# Reading an antibody interface on a grass HscB domain

The binder covers a mostly helical surface, where aromatic and aliphatic side chains lie among charged ones, on the C-terminal oligomerisation domain of a co-chaperone HscB protein from Poaceae. All structures and outcomes here are computed, with no binding measurements behind them.

Target sequence: QMMEIREAVSEAGDSETLKKIQSQMKRKLETWSKAFQEAFDKRDFDGAVEATQRMRYYERAMEETVKKL

Starting antibody Fv: VH: QVQLQESGPGLVKPSETLSLTCTVSGGSINKPLVVLGWIRQPPGKGLEWIGSIIIFVRTLYNPSLKSRVTISVDTSKNQFSLKMNSMTAADTAVYYCARGKIVLIQGERSSIQFALEYWGQGTLVTVSS VL: QSALTQPPSVSGAPGQRVAISCTGSSALIGPYNPVHWYQQLPRTAPKLLIYGADKRPSGVPDRFSGSQSGTSASLVITGLQPEDEADYFCQSFDTNLLALVFGTGTKVTVL

A model of the two together, with the target as the first chain:
Amino acid sequence: QMMEIREAVSEAGDSETLKKIQSQMKRKLETWSKAFQEAFDKRDFDGAVEATQRMRYYERAMEETVKKL
Amino acid sequence: QVQLQESGPGLVKPSETLSLTCTVSGGSINKPLVVLGWIRQPPGKGLEWIGSIIIFVRTLYNPSLKSRVTISVDTSKNQFSLKMNSMTAADTAVYYCARGKIVLIQGERSSIQFALEYWGQGTLVTVSS
Amino acid sequence: QSALTQPPSVSGAPGQRVAISCTGSSALIGPYNPVHWYQQLPRTAPKLLIYGADKRPSGVPDRFSGSQSGTSASLVITGLQPEDEADYFCQSFDTNLLALVFGTGTKVTVL
């Protein structure tokens, strides 16, 4: 699933598609930020590490999207 | 190259509020998991962590200072700030801002650590009448 | 409150080896709670020297090394040089309080 999003960014050829991907990545970042906060506050560090890795992935995808726009 | 610079008054009267700003250049602070912090050092003494923001997640405070400290972010100016109420002579210190990174620890169980990678030069704040 | 304890000072002649200890509770130092180390040269800001117990950031000479066992961490400087005269702080994260904790600091003197 994460590989598929980076492939979609690589294959996108117009700004409208890139803006749609950008919105999707922003929502994913918001979801995983809340997951990080909940896990971190409960000292569930397995959950916090997973959320960190997800946020880093979507951040990298967001950076690639911005570069193509 | 990320750079940080503290600004604010060097002299504060007892019982008043300290307000400091840290300006960050060479990299946006409006990114997930950026860690921004304030640390102080009384003259000739050690380092004391005041608090940190994990961007998009939450703010953490030193429990001993929490009741009088607020840390905030202005992403439009690429700045973050410290407010500390009810200053006393014991609060005289060099105040540093810093940008940190998350260090992930994985094994049979996981952990998260925070390392302070970039520091400002520091600003002396004296609390005196 | 949680404490990371360091010796107040250590000294060595140029070319020698010095070691700085950092000790704390199991909540502060352990295999899943490695410490970081900072060097503070006189009248300057701290600089990250070692992170994750034993990793050197780019630009830090390999004569600086870190290790950790049990509830104790160590920073070792080999080939001690005059420019190593500084204060050194360990730091970790208290996972119960969700708070960063600095060690008490060690002044290294080069004789």

Numbering runs sequentially along each chain. H: and L: mark the binder's heavy and light chains; unprefixed residues belong to the target. Each trial edits the reference, the best design so far.

## Trial 1

Problem: How does H:P32Y/L:F93L, in CDR-H1 and CDR-L3, fare against the starting design?

Solution: It ranks better and becomes the reference. H:Pro32 lay against Leu29 and Glu59; the larger H:Tyr32 spans Leu29, Ser33 and Met55 and makes a backbone hydrogen bond to Glu59. H:Tyr32's broader coverage may help, but L:Leu93, which preserves contact with Phe40, could also be responsible.

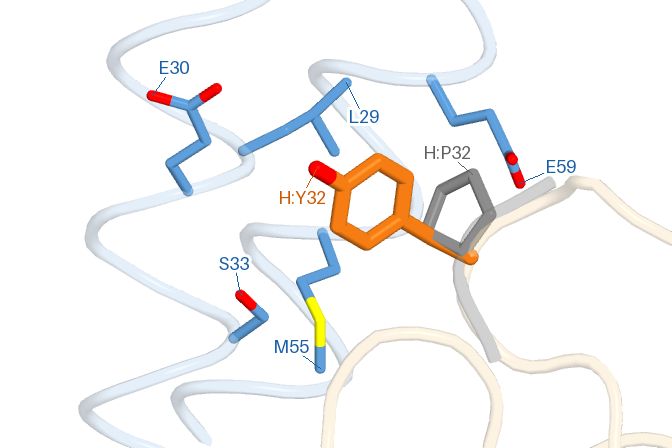
H:P32Y, old side chain gray and new orange, with target Leu29, Ser33, Met55 and Glu59 in blue. Each close-up shows one of several predicted models, with close polar atoms joined by dashes; a bond that most other predictions lack is treated as absent in the text.

## Trial 2

Problem: What follows from H:F56E/L:L98K, in CDR-H2 and CDR-L3?

Solution: Predicted affinity decreases sharply. H:Phe56 only grazed Ser33, and H:Glu56 forms a backbone hydrogen bond to it. L:Lys98 keeps Phe40 and bonds to Asp41's backbone, but loses leucine's contacts with Arg43 and Phe45. A positive charge beside aromatic rings and an arginine may be costly, though either edit could be at fault.

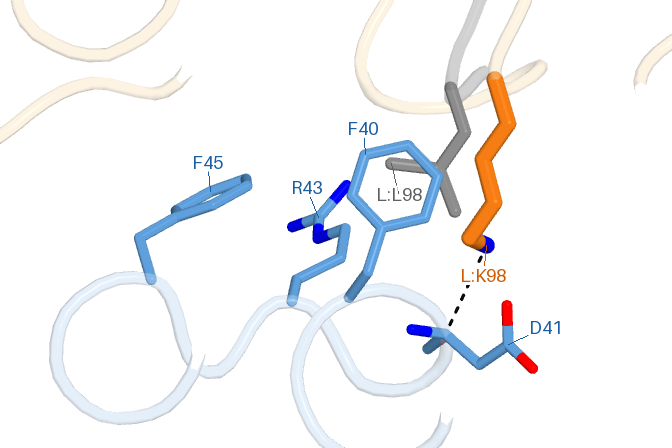
L:L98K with Phe40, Asp41, Arg43 and Phe45.

## Trial 3

Problem: Does H:K101M/H:Q106L, within CDR-H3, change the ranking?

Solution: The pair is predicted to be harmless, and the reference stays. Neither position holds a lasting contact with the target before or after, so the added hydrophobicity apparently finds no partner.

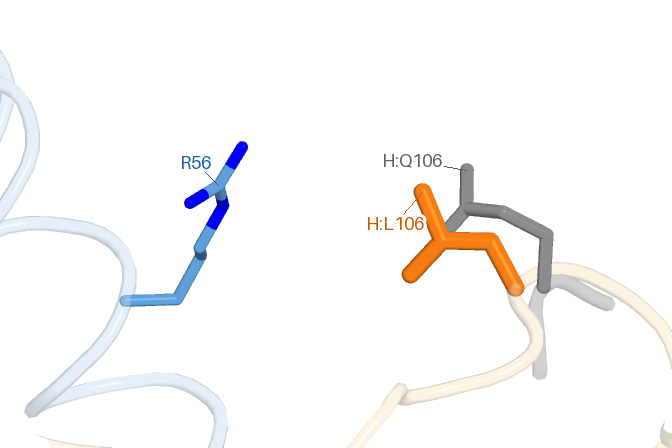
H:Q106L with Arg56.

## Trial 4

Problem: What happens with H:Y32P/L:L97A, in CDR-H1 and CDR-L3?

Solution: The design ranks about level and is not kept. H:Pro32 again meets Leu29 and Glu59, giving up Ser33, Met55 and the backbone bond. L:Ala97 skims Arg43 just as leucine did. This cautions against crediting tyrosine alone for trial 1.

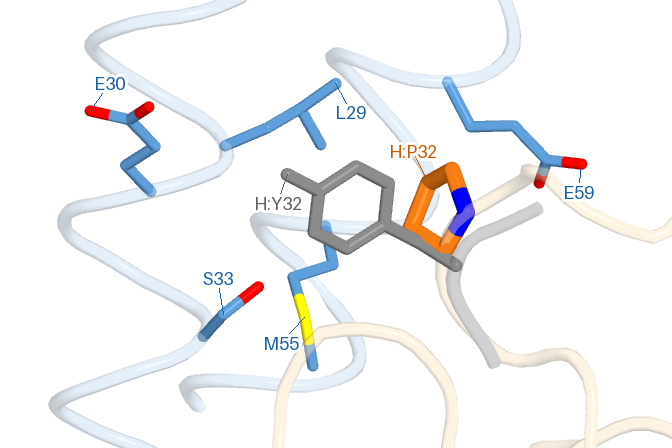
H:Y32P with Leu29, Ser33, Met55 and Glu59.

## Trial 5

Problem: How does H:I54M/L:T95S, in CDR-H2 and CDR-L3, compare?

Solution: Predicted affinity holds steady, so the reference stands. H:Ile54 hardly reached Phe36, whereas the longer H:Met54 rests against both Phe36 and Phe40. L:Ser95 retains threonine's Phe45 contact and backbone bond to Arg43. Extra contact does not guarantee a better ranking.

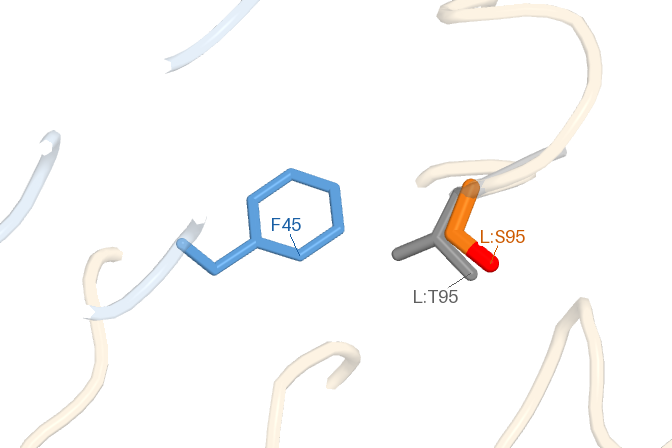
L:T95S with Phe45.

## Trial 6

Problem: What is the effect of H:V35T/H:G100L, in CDR-H1 and CDR-H3?

Solution: The pair is predicted to boost binding and is carried into the new reference. Neither position engages the target directly, before or after. Elsewhere, H:Ile54 settles against Phe36, H:Val57 trades Gln37 for Met55, and H:Phe56 gains a backbone bond to Ser33, while H:Leu33 leaves Arg56 and H:Ile102 leaves Phe36. The edits may reposition the loops, but their separate effects are unknown.

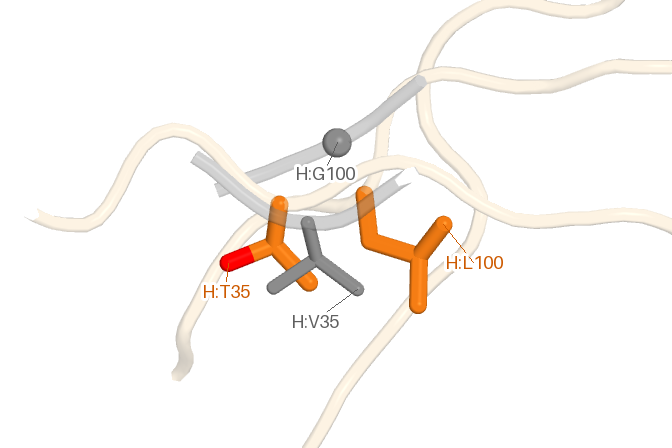
H:V35T/H:G100L, with no target residue near enough to draw.

## Trial 7

Problem: Where does H:Q106L/L:A53G, in CDR-H3 and CDR-L2, rank?

Solution: It comes out level in the prediction and is set aside. H:Leu106 only brushes Val49 and Gln53, as glutamine did, and L:Gly53, like alanine, has no persistent target contact. Both positions appear peripheral.

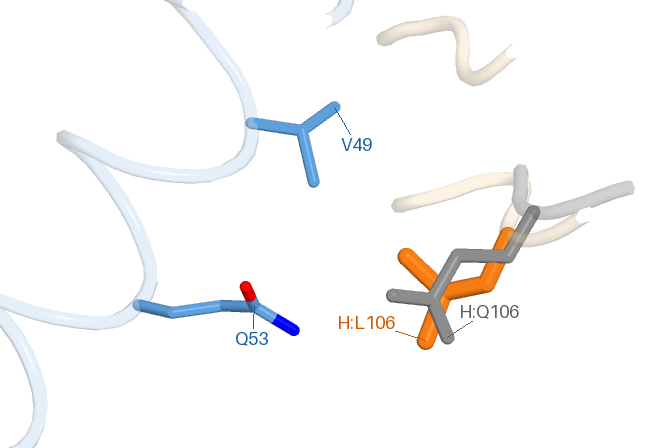
H:Q106L with Val49 and Gln53.

## Trial 8

Problem: What does H:Y32I/L:L98M do in CDR-H1 and CDR-L3?

Solution: It ranks far worse. H:Ile32 keeps Leu29 and picks up Met55, but loses Ser33 and Glu59, including the backbone bond. L:Met98 preserves leucine's contacts with Phe40, Arg43 and Phe45. Trial 6's new CDR-H2 contacts also disappear, suggesting a wider shift that cannot be assigned to either edit.

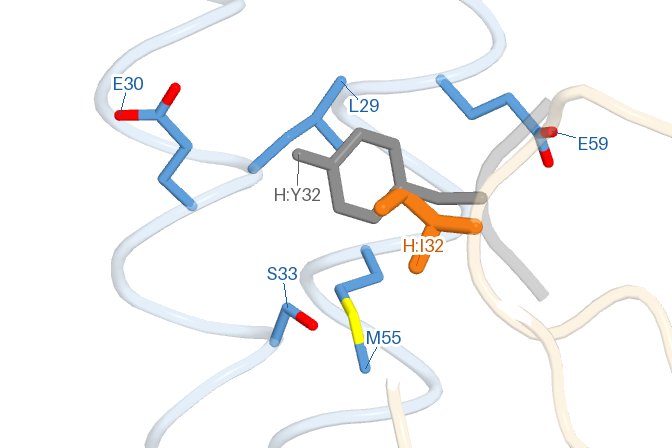
H:Y32I with Leu29, Ser33, Met55 and Glu59.

## Trial 9

Problem: How does the prediction respond to H:V57E/H:S110A, in CDR-H2 and CDR-H3?

Solution: The pair is predicted to be harmful. H:Val57 nestled against Phe36 and Met55; charged H:Glu57 leaves that nonpolar patch and merely grazes Gln37. H:Ala110 stays beside Asp46 and Val49 and keeps its backbone bond, but lacks serine's hydroxyl bond to Asp46. Either loss could matter.

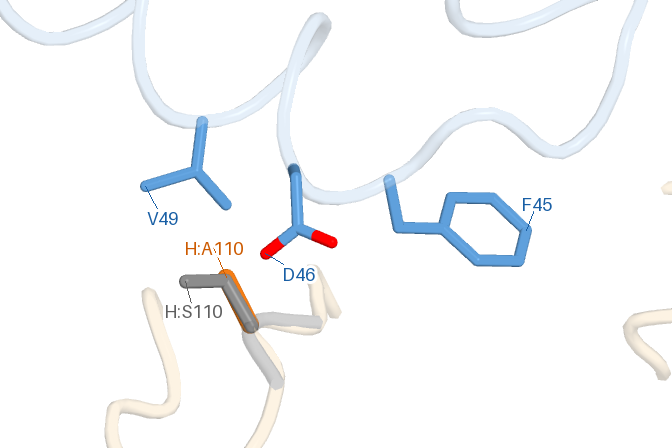
H:S110A with Phe45, Asp46 and Val49.

## Trial 10

Problem: What comes of H:Y32I/H:L33I, at adjacent CDR-H1 positions?

Solution: The design comes out behind in the prediction. H:Ile32 retains Leu29 and the backbone bond to Glu59, exchanging its other Glu59 and Ser33 contacts for Met55. H:Ile33 keeps leucine's Met55 contact but loses Thr52. Side chains branched close to the backbone may fit this stretch less well.

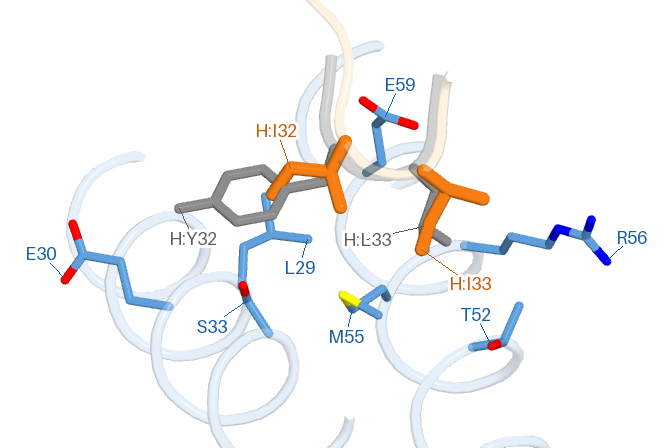
H:Y32I/H:L33I with Leu29, Ser33, Thr52, Met55 and Glu59.

## Trial 11

Problem: How does H:Y32M/L:T95W, in CDR-H1 and CDR-L3, fare?

Solution: Predicted affinity decreases substantially. H:Met32 retains all of tyrosine's partners and adds Met55. L:Trp95 keeps Phe45 and the Arg43 backbone bond and adds Phe40. These contacts do not explain the drop. Tryptophan's bulk might displace the binder, since H:Ile54 loses Phe36 and H:Val57 loses Met55.

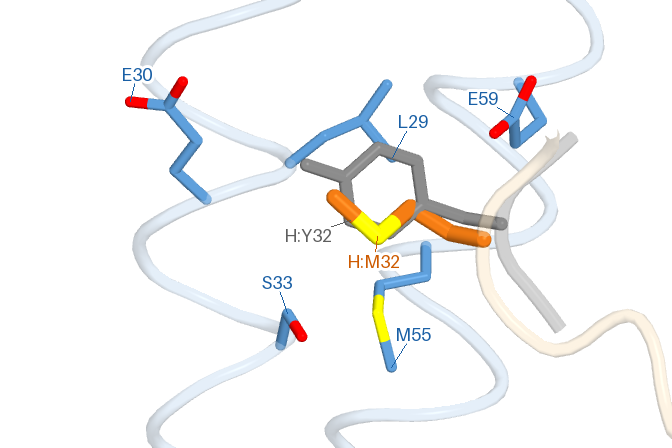
H:Y32M with Leu29, Ser33, Met55 and Glu59.

## Trial 12

Problem: What results from H:Y32N/H:L60M, in CDR-H1 and CDR-H2?

Solution: It ranks worse. H:Asn32 holds Leu29 and Glu59, backbone bond included, but lets go of Ser33. H:Met60 meets Phe40 as leucine did. A small polar side chain may cover the Leu29 region less well than a ring, although the methionine could also contribute.

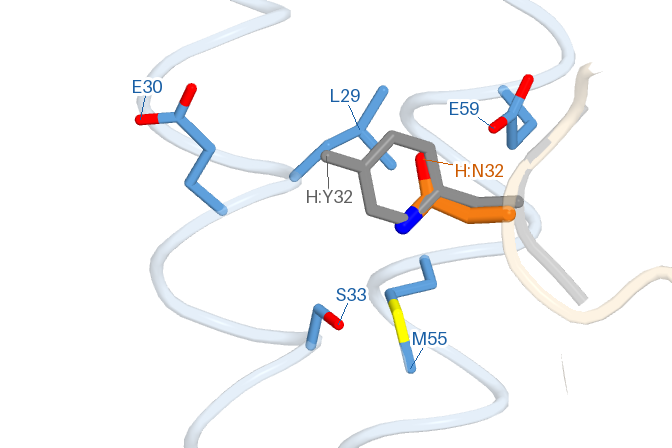
H:Y32N with Leu29, Ser33 and Glu59.

## Trial 13

Problem: How does H:I102L/L:L93V, in CDR-H3 and CDR-L3, compare?

Solution: These edits are predicted to diminish binding. H:Leu102 loses isoleucine's backbone bond to Arg56 and only skims Thr52 and Arg56. The shorter L:Val93 no longer reaches Phe40. Even substitutions among aliphatic residues seem to matter when they alter shape or reach.

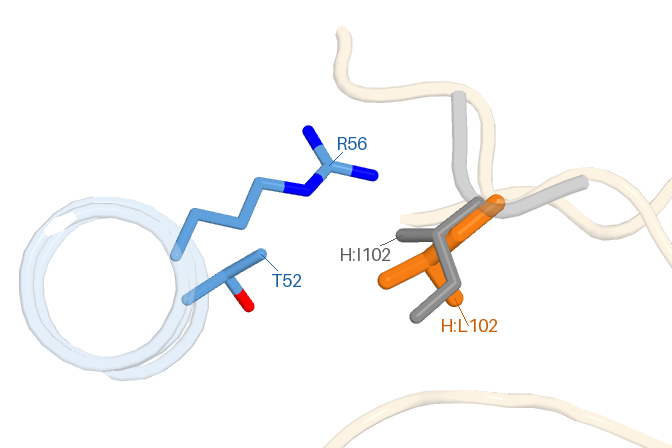
H:I102L with Thr52 and Arg56.

## Trial 14

Problem: What happens with H:I54V/L:L93R, in CDR-H2 and CDR-L3?

Solution: Predicted affinity decreases. H:Val54, a carbon shorter than isoleucine, loses Phe36. L:Arg93 replaces leucine's firm Phe40 contact with glancing ones at Phe40 and Phe45, and L:Thr95 slips off Phe45. Poorer coverage of the target's aromatic rings is a plausible cause.

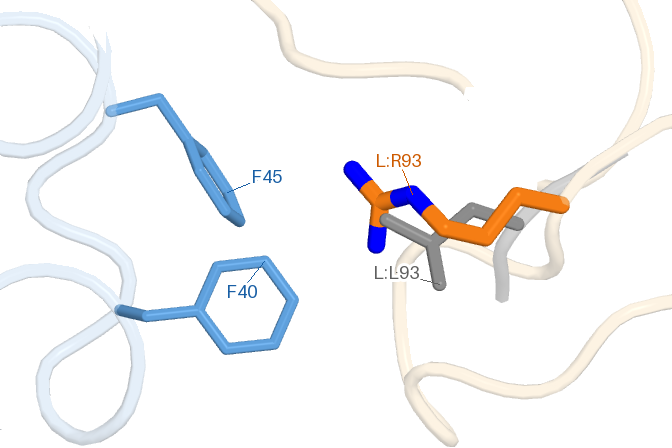
L:L93R with Phe40 and Phe45.

## Trial 15

Problem: What is the effect of L:T95H/L:L98I, both in CDR-L3?

Solution: The ranking is essentially unchanged, and the reference stays. L:His95 keeps Phe45 but drops the backbone bond to Arg43, while L:Ile98 preserves leucine's contacts with Phe40, Arg43 and Phe45. L:Leu93 also loses Phe40, so these individual contacts appear dispensable in this combination.

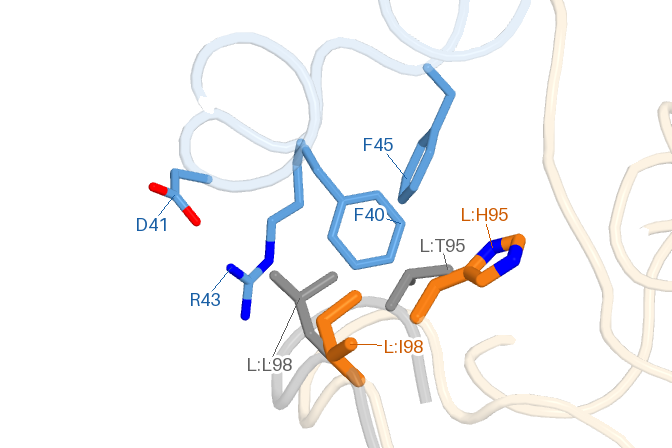
L:T95H/L:L98I with Phe40, Arg43 and Phe45.

## Trial 16

Problem: Where does H:I54P/H:S111Y, in CDR-H2 and CDR-H3, rank?

Solution: It comes out behind in the prediction. H:Pro54 loses isoleucine's Phe36 contact and may constrain the backbone. H:Tyr111, despite its size, only brushes Phe45 and Val49, as serine did. The loss at Phe36 echoes trial 14, though neither trial isolates it.

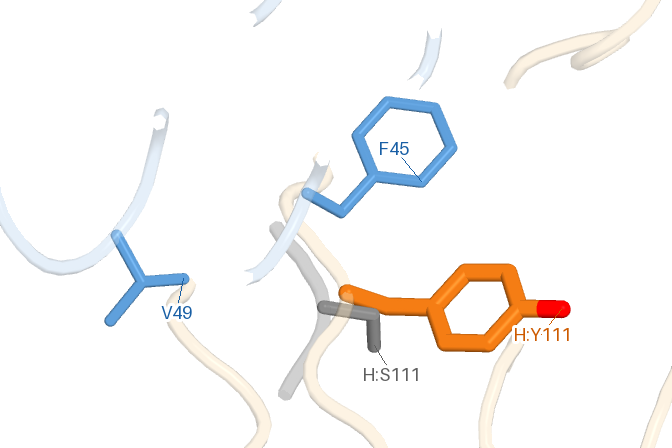
H:S111Y with Phe45 and Val49.

## The overall best design

The design from trial 6, carrying H:P32Y/H:V35T/H:G100L/L:F93L, ranks far better than the start, and its interface is predicted with confidence.

Final sequence: VH: QVQLQESGPGLVKPSETLSLTCTVSGGSINKYLVTLGWIRQPPGKGLEWIGSIIIFVRTLYNPSLKSRVTISVDTSKNQFSLKMNSMTAADTAVYYCARLKIVLIQGERSSIQFALEYWGQGTLVTVSS VL: QSALTQPPSVSGAPGQRVAISCTGSSALIGPYNPVHWYQQLPRTAPKLLIYGADKRPSGVPDRFSGSQSGTSASLVITGLQPEDEADYFCQSLDTNLLALVFGTGTKVTVL

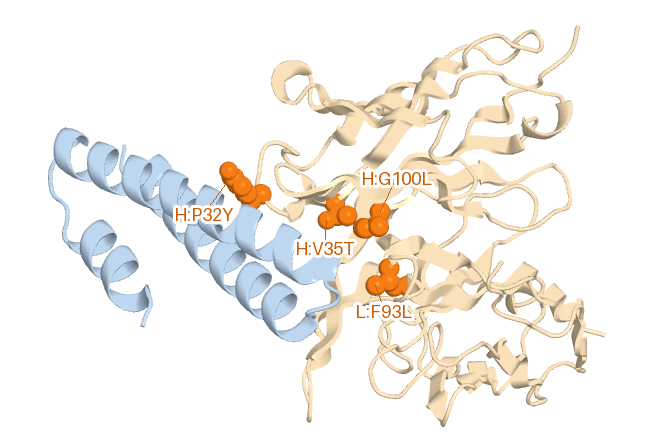
The final complex, target pale blue and binder pale orange, with side chains that differ from the start as orange spheres.

## What the target wants

Because edits came in pairs, preferences at single positions remain inferences.

The predictions favor nonpolar coverage of Phe36, Phe40 and Phe45. H:Ile54 and H:Val57 meet Phe36, while H:Leu60, H:Phe114, L:Leu93 and L:Leu98 surround Phe40, and H:Ile112 touches all three rings. Methionine appears tolerated at H:54, as does isoleucine at L:98. Further along, H:Leu33 covers Thr52 and Met55, and H:Leu104 covers Val49, Thr52 and Gln53. Tyrosine at H:32 fits beside Leu29, although proline remains competitive. Behind the interface, H:Thr35 and H:Leu100 are favored together.

Polar contacts frame this core in the model. H:Lys31 and H:Arg58 form salt bridges with Glu63 and Asp41, both untested by edits. H:Ser110 offers a hydroxyl to Asp46, and backbone bonds link H:Ile102 to Arg56 and L:Thr95 and L:Asn96 to Arg43.

The predictions argue against charges at H:57, L:93 or L:98, shorter side chains at H:54 or L:93, and tryptophan at L:95. Designs with isoleucine, methionine or asparagine at H:32 also rank worse, as does the one with methionine at L:98. Above all, they favor hydrophobic side chains that fit while leaving neighboring loops in place.